# Refining a nanobody against D-dopachrome decarboxylase

The target was D-dopachrome decarboxylase from a jawed vertebrate, a relative of macrophage migration inhibitory factor. The site was a mostly helical surface, with a nonpolar patch bordered by charged side chains.

Target sequence: MPFVELDTSLAAARLPPDLASRLCAAAAAILAKPEDRVNVTVRPGLGMVLSGSAEPCAQLLVSSIGVVGTAEQNRGHSAKFFDFLTKELGLSPDRINIRFYPLEPWQIGKKGTVMTFL

Starting nanobody: QVQLVESGGGLVQAGGSLRLSCAASGSISSLDIMGWYRQAPGKQRELVAVIFSSGFIAYADSVEGRSTISSDNAKNTVYLQLSSLKPEDTAVYYCNAKKFGSRGAGSYETYWGQGTQVTVSS

Here is the predicted structure of the unmutated complex.
């Protein structure tokens, strides 16, 4: 179950409409997961400094069971997410960072329990 | 509403090529994402390729390097060029389109074509 979180200093009005839904579809394609299993949050208009600069920027956190566990997997994901983000947000690759966080099922709460027992 | 019509499927020998077409009609002014899925007998439907209005493109690993998705916005048509076809590419290929509203997550509509059969013989 992927969780994809986008933080950006870009104002909400500067983002493509429906970016959360567009990122959900993109992440499903990139991670090879059903769209109804992808959870997206977009946080615009943030005060951010990236690489010492306050110029427009974004950071993406991709947390998931099973698909974000190796350097080879994450290199492939990184290339595809960067291509998506640069095209959708109009940002240079130098203004984007991505973090990958592998999750175990016991780290995800759902229905009052953890994914281990679901 | 949006109607999707696939064409270009058929029987082809292994190593051959096909070009699938998907023409969109109806209320198409807000289609943001178009793509191709396939379903082999006894298998789940799987993504083959997707193209976003931003120009972002994604391919399934199984066809990367052997397929090209493209669009002709003037004709409201999306193409999938398949090459170096293998028997395991045999499936019904479905066109898919997503129409997103301005109101945020969960407010999109998904449309499917009726599918076109691709059969790759050895």
């Amino acid at each position: 179950m992927p969780f994809v979180e986008l933080d950006t200093s870009l104002a909400a009005a500067r983002l493509p409409p429906d970016l959360a839904s567009r990122l959900c579809a993109a992440a499903a394609a990139i991670l090879a997961k059903p769209e109804d299993r992808v959870n997206v949050t977009v946080r615009p208009g943030l005060g951010m400094v990236l690489s010492g600069s306050a110029e427009p920027c974004a950071q993406l956190l991709v947390s998931s069971i099973g698909v974000v566990g190796t350097a080879e997997q994450n290199r492939g994901h990184s290339a595809k997410f960067f291509d998506f983000l640069t095209k959708e947000l109009g940002l240079s690759p130098d203004r984007i960072n991505i973090r990958f966080y592998p999750l175990e099922p016991w780290q995800i709460g759902k229905k009052g329990t953890v994914m281990t027992f679901l | 509403q949006v109607q999707l019509v696939e064409s270009g499927g058929g029987l082809v020998q292994a190593g051959g090529s096909l070009r699938l077409s998907c023409a969109a009609s109806g209320s198409i002014s807000s289609l943001d994402i178009m793509g191709w899925y396939r379903q082999a007998p006894g298998k789940q439907r799987e993504l083959v390729a997707v193209i976003f209005s931003s120009g972002f493109i994604a391919y399934a690993d199984s066809v990367e390097g052997r397929s090209t998705i493209s669009s002709d916005n003037a004709k409201n048509t999306v193409y999938l060029q398949l090459s170096s076809l293998k028997p395991e590419d045999t499936a019904v290929y479905y066109c898919n389109a997503k129409k997103f509203g301005s109101r945020g997550a969960g407010s999109y509509e998904t449309y499917w074509g009726q599918g076109t059969q691709v059969t790759v013989s050895s």

Every structure and outcome here was computed, and none was measured. Each round altered the template, meaning the best design so far. Substituted positions always belong to the binder, and their contact partners to the target.

## Round 1

The substitutions were F to W at position 52 and S to K at 54, both in CDR2. F52 had rested against target R22, A25, A26 and F84, while S54 touched K87 and hydrogen-bonded to E88. With both in place, predicted binding fell sharply. W52 lost R22, and K54 kept only a contact with E88, without the hydrogen bond. Either larger side chain may have fitted poorly.

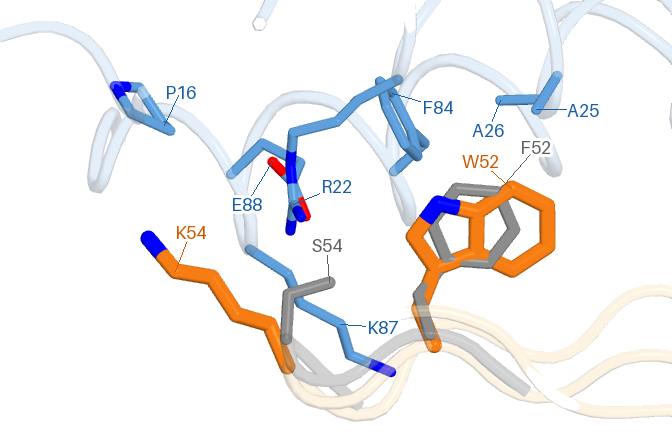
F to W at 52 and S to K at 54, old side chains gray and new orange, with target R22, F84 and E88 in blue. Each close-up shows one of several predicted models, with close polar atoms joined by dashes; the description keeps to bonds found in a majority of the models.

## Round 2

Next came F to Y at position 52, on the nonpolar patch, and G to R at 101, where CDR3 grazed target D18. The variant's affinity was estimated to be far below the template's. Y52 hydrogen-bonded to the backbone of R22 and A26 but lost A25, and R101 still only grazed D18. Burying a hydroxyl or losing glycine's flexibility could have been costly.

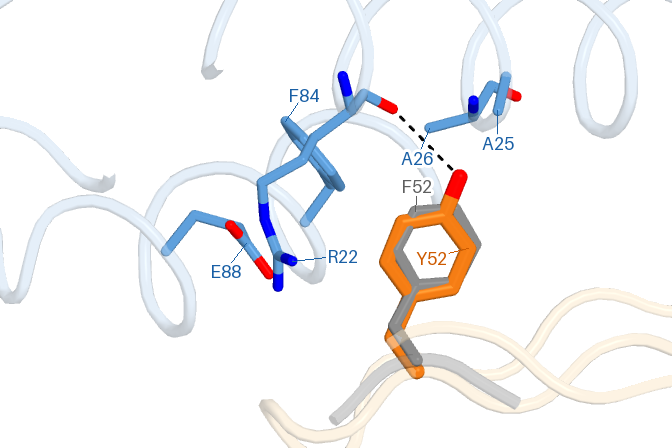
F to Y at 52, beside target R22, A26 and F84.

## Round 3

This round paired D to L at position 32 in CDR1 with S to Y at 102 in CDR3. D32 had formed a salt bridge with target R22, while S102 had no lasting partner. Under these substitutions, modelled affinity moved downward. L32 merely leaned on R22, and Y102 brushed D18. The lost charge pair was the likelier cause.

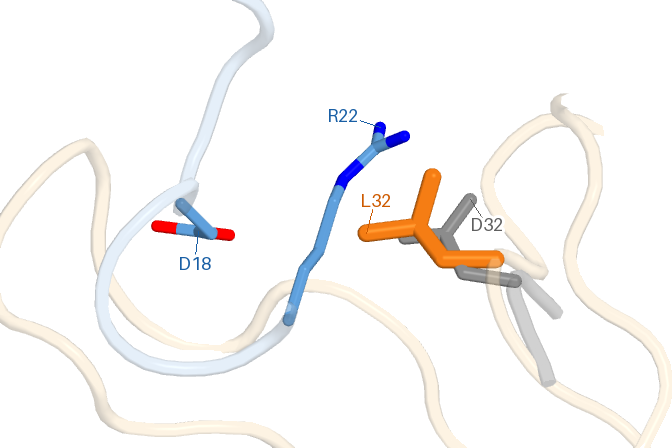
D to L at 32, near target D18 and R22.

## Round 4

CDR2 received S to I at position 53, G to R at 55 and F to H at 56. S53 had hydrogen-bonded to target R22 and the G55 backbone to K87, while F56 covered A26, I30, D83 and F84. The set amounted to a large predicted downgrade. The nanobody shifted its pose, leaving I53 and R55 unengaged, and H56 met A79 and K80 and hydrogen-bonded to D83. Removing several anchors at once probably allowed the shift.

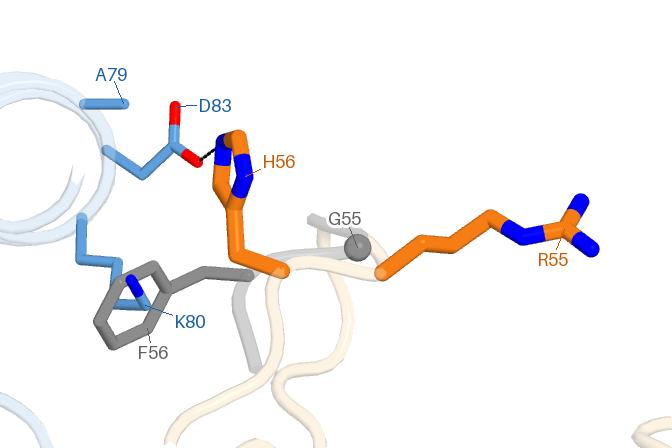
F to H at 56 and G to R at 55, with target A79, K80 and D83 and the old binder overlaid on the new pose.

## Round 5

The substitutions were A to G at position 58, A to S at 105 and Y to F at 108. A58 had grazed target A29, A105 was free, and Y108 touched S21 and hydrogen-bonded to E35. With these in place, computed binding fell. G58 lost contact and F108 kept only S21. S105 brushed D18 and binder R103 gained a hydrogen bond to the target L15 backbone, apparently too little to compensate.

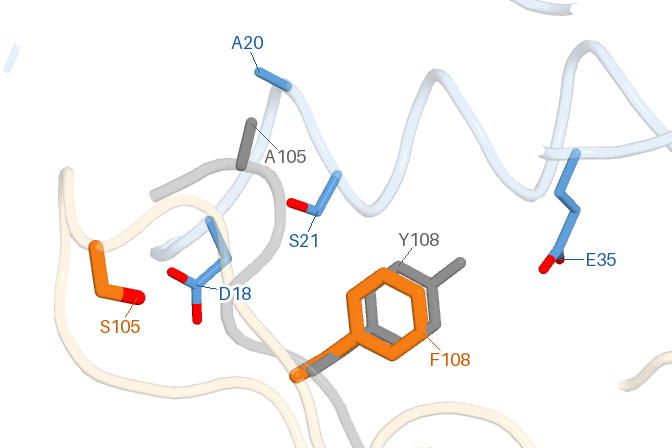
Y to F at 108 and A to S at 105, with target D18, S21 and E35.

## Round 6

CDR3 took G to A at position 101, which had skimmed target D18, and R to K at 103, which had no regular partner. Estimated affinity was close to that of the template, which was retained. Neither new residue engaged the target, so conservative changes seemed tolerable at this fringe.

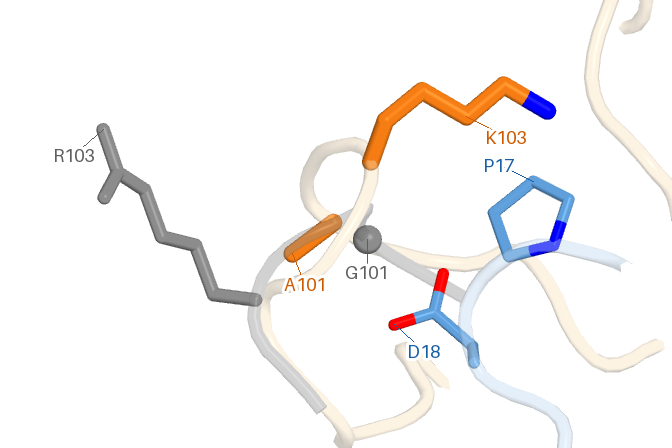
G to A at 101 and R to K at 103, near target P17 and D18.

## Round 7

This round combined S to Y at position 54, F to H at 56 and Y to D at 108. S54 and Y108 had hydrogen-bonded to target E88 and E35 respectively, and F56 lay on the nonpolar patch. Predicted affinity moved steeply downward. No reliable complex emerged, so contacts could not explain the loss.

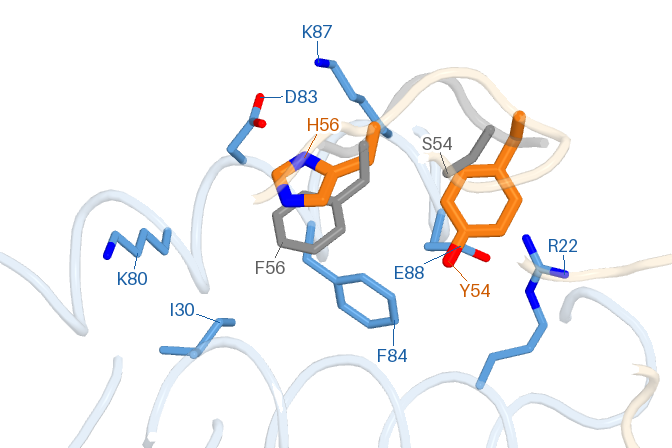
F to H at 56 and S to Y at 54, overlaid on the earlier pose near target I30, F84 and E88.

## Round 8

The substitutions were S to N at position 53, A to F at 58 and S to G at 107. S53 had hydrogen-bonded to target R22, while A58 and S107 only grazed A29 and D18 respectively. The set was a predicted upgrade to binding and became the template. N53 kept the hydrogen bond, G107 made no lasting contact, and F58 spread across A29, I30 and K80. The ring probably helped by covering surface that alanine could not reach, although it was never tested alone.

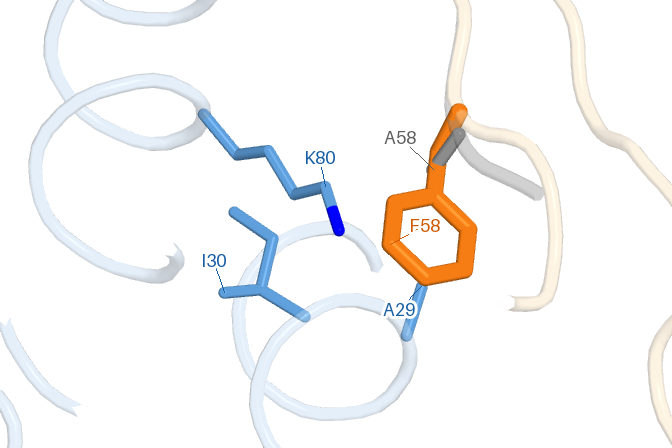
A to F at 58, beside target A29, I30 and K80.

## Round 9

The new template received D to W at position 32, G to D at 55 and F to L at 56. D32 had paired with target R22, G55 bonded to K87, and F56 covered I30, D83 and F84. With these in place, modelled binding dropped heavily. W32 lay against R22 and A25 without a salt bridge, D55 lost the backbone hydrogen bond, and L56 traded I30 for K87. Binder F52 also left target F84, suggesting a wider disturbance.

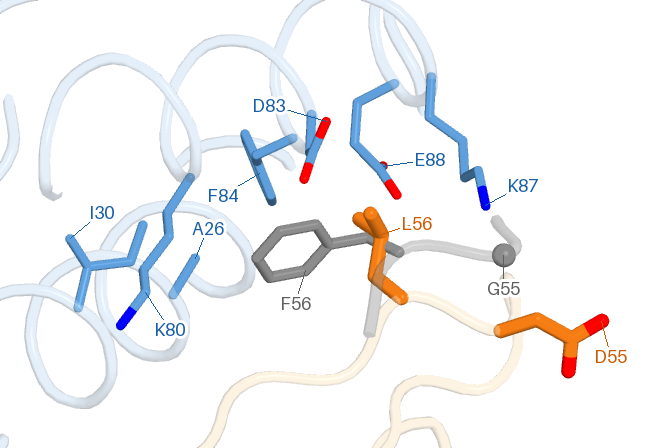
F to L at 56 and G to D at 55, with target I30, F84 and K87.

## Round 10

Next were F to M at position 56, F to Y at 58 and G to Y at 106. The two phenylalanines had shared target I30, while G106 skimmed S21. The variant's affinity was estimated to be much lower than the template's. Its placement was too uncertain to single out a cause.

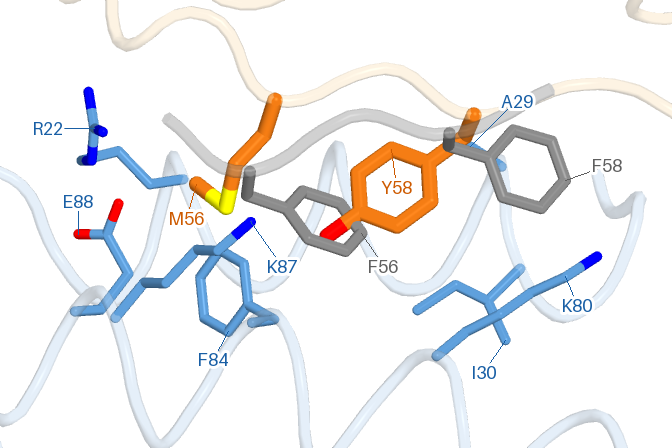
F to M at 56 and F to Y at 58, near target I30, K80 and F84.

## Round 11

This round paired L to F at position 31 in CDR1 with K to R at 98 in CDR3. L31 had no lasting partner, and K98 formed a salt bridge with target E35. Under the pair, predicted affinity moved upward, and both entered the template. F31 remained unengaged and R98 kept the bridge, so the contacts did not explain the gain. Arginine's broad charged group may have suited E35 better, or F31 may have steadied its loop.

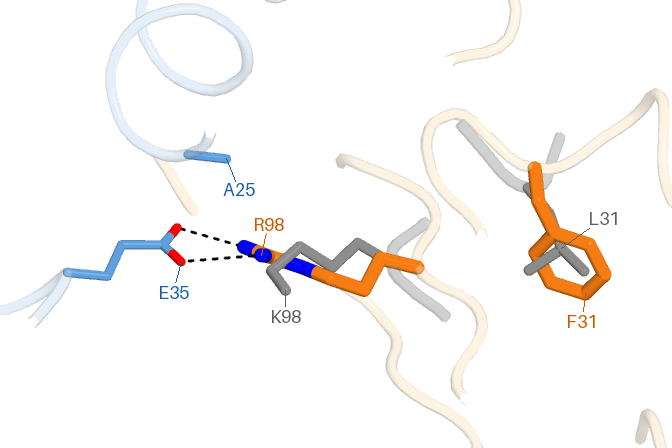
K to R at 98 and L to F at 31, with target A25 and E35.

## Round 12

The substitutions were F to N at position 52, which had covered target R22, A25, A26 and F84, and G to S at 106, which had grazed S21. Together they were a large downgrade to computed binding. N52 exchanged all that packing for a hydrogen bond to E88, and S106 lost contact. Binder F56 reached target A26, but this apparently could not replace the missing ring.

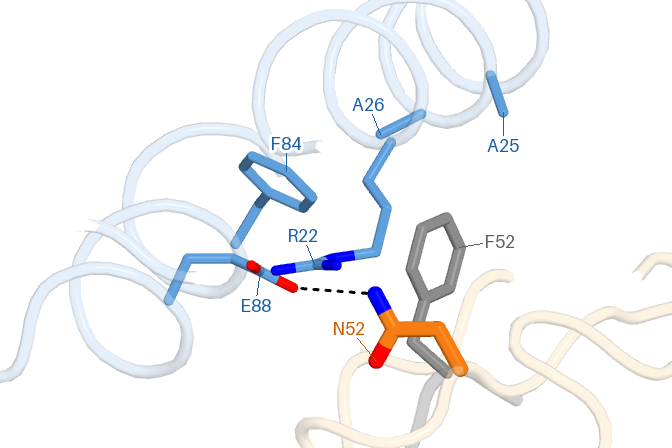
F to N at 52, beside target A25, F84 and E88.

## Round 13

Here the substitutions were I to D at position 33, F to L at 52 and F to Y at 58. I33 had brushed target A25, F52 sat on the nonpolar patch, and F58 covered A29, I30 and K80. With all three in place, predicted binding fell steeply. Y58 kept its partners, but L52 retained only F84 and D33 touched nothing steadily. Reduced packing or the new charge may have been responsible.

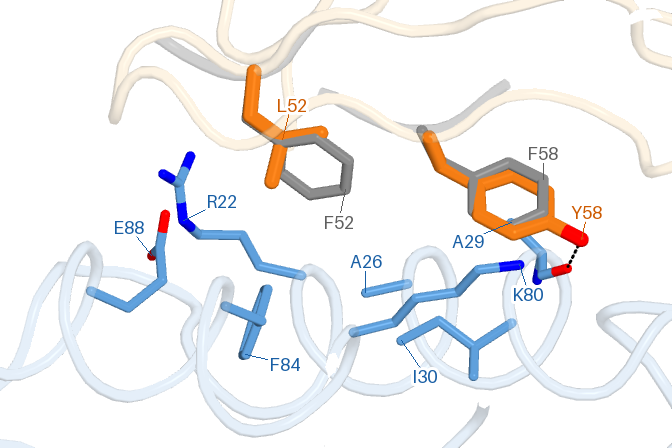
F to L at 52 and F to Y at 58, with target A26, I30 and F84.

## Round 14

CDR2 took F to Y at position 52, G to A at 55 and F to L at 58. Both rings had lain on the nonpolar patch, and G55 bonded to target K87. Estimated affinity was lower than the template's. A55 and L58 kept their partners, while Y52 again bonded to the target backbone and lost A25. Binder L47 and F56 lost target A29 and I30 respectively, and binder D61 replaced E64 opposite target K80. The nonpolar packing seemed to have loosened.

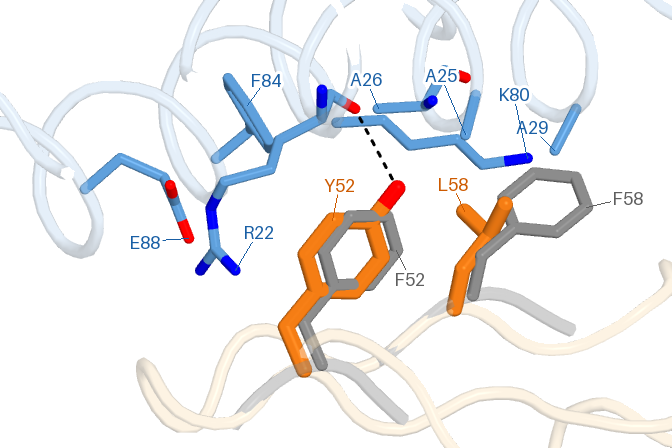
F to Y at 52 and F to L at 58, near target R22, A26, A29 and K80.

## Round 15

This round joined G to R at position 55, whose backbone had bonded to target K87, with F to Y at 58, which had covered A29, I30 and K80. Under the pair, modelled affinity moved far downward. No dependable pose resulted. Glycine may have permitted a turn that arginine disfavored, but the added hydroxyl could also have contributed.

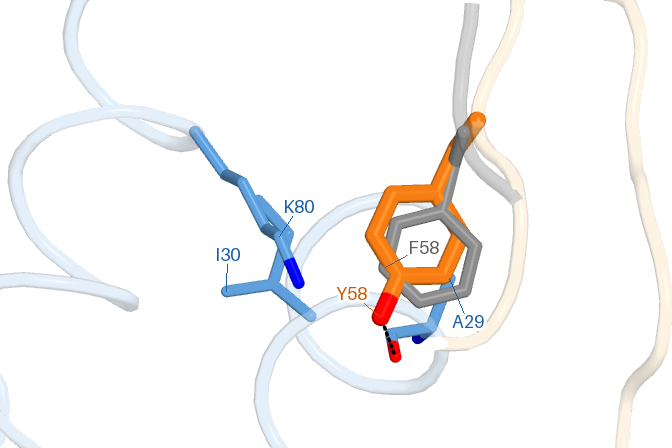
F to Y at 58, beside target A29, I30 and K80.

## Round 16

Next came G to Q at position 55 and F to K at 100. G55 had bonded to target K87, and F100 in CDR3 rested on D18, S21 and R22. The pair was a severe predicted downgrade. The binder could not be placed reliably, so repulsion between K100 and target R22 remained only a possibility.

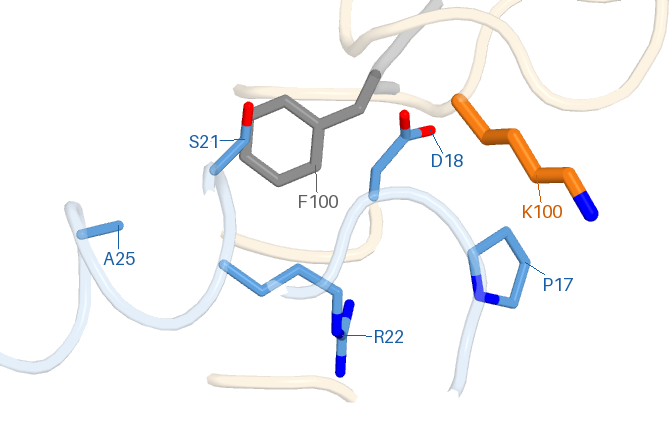
F to K at 100, near target D18, S21 and R22.

## Round 17

The substitutions were I to E at position 33, which had grazed target A25, and F to E at 100, which had lain against D18, S21 and R22. With both in place, computed binding fell sharply. The pose was again unresolved. Both charges had now fared poorly at position 100, hinting that ring packing mattered, though each came with another substitution.

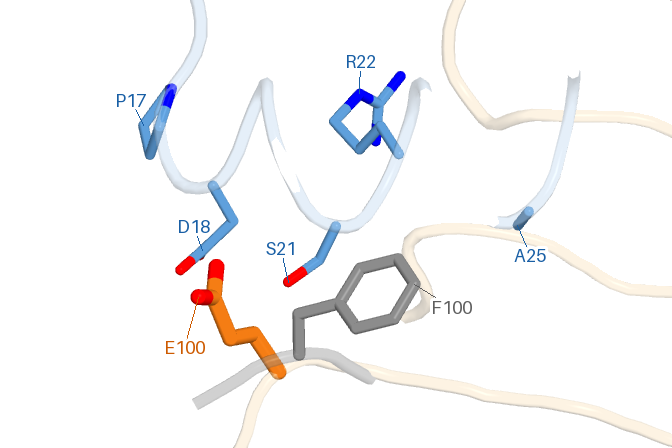
F to E at 100, overlaid on the earlier pose near target D18, S21 and R22.

## Round 18

This round paired F to L at position 56 with R to S at 98. F56 had covered target I30, D83 and F84, and R98 bridged to E35. The variant's affinity was estimated to be far below the template's. No trustworthy pose showed why, but giving up a ring and a charge pair together was a plausible cause.

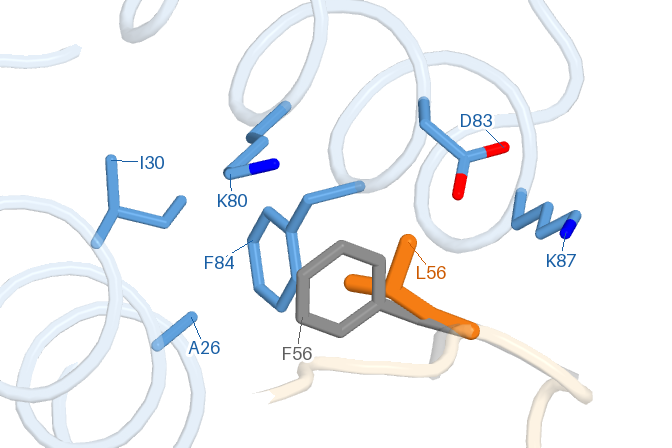
F to L at 56, overlaid on the earlier pose near target I30, D83 and F84.

## The resulting design

The best design was the template from round 11, predicted to bind far better than the start. It carried S to N at position 53, A to F at 58 and S to G at 107 from round 8, plus L to F at 31 and K to R at 98.

Final nanobody: QVQLVESGGGLVQAGGSLRLSCAASGSISSFDIMGWYRQAPGKQRELVAVIFNSGFIFYADSVEGRSTISSDNAKNTVYLQLSSLKPEDTAVYYCNARKFGSRGAGGYETYWGQGTQVTVSS

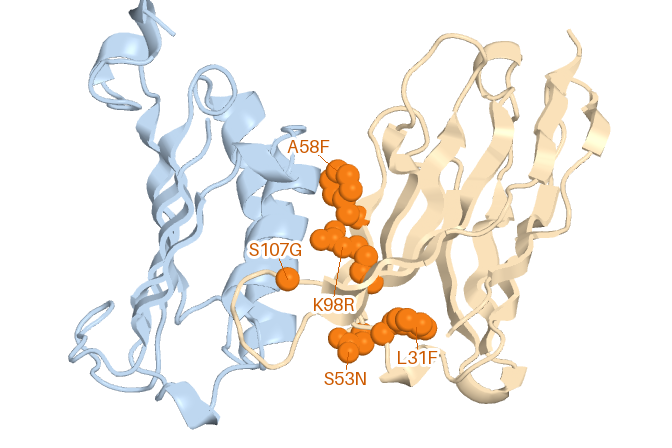
The final complex, with the target pale blue, the binder pale orange and side chains that differ from the start as orange spheres.

## What the predictions favored

The predictions favored phenylalanines at binder positions 52, 56 and 58, together covering target A25, A26, A29, I30 and F84, with another at 100 against D18, S21 and R22. Around these rings, they favored complementary charges: binder D32 facing target R22, R98 facing E35, and framework E64 facing K80. Compact CDR2 residues supplied hydrogen bonds, from N53 to target R22, S54 to E88 and the G55 backbone to K87.

The changes to avoid, on these predictions, were replacing the interface phenylalanines, even with other aromatics, removing the charge pairs at binder positions 32 and 98, enlarging 54 or 55, and placing an acid at 33. New hydrogen bonds at position 52 did not appear to repay lost packing. Because every round combined substitutions, these preferences were inferred from patterns, with the repeated losses at positions 52, 55 and 56 giving the most support.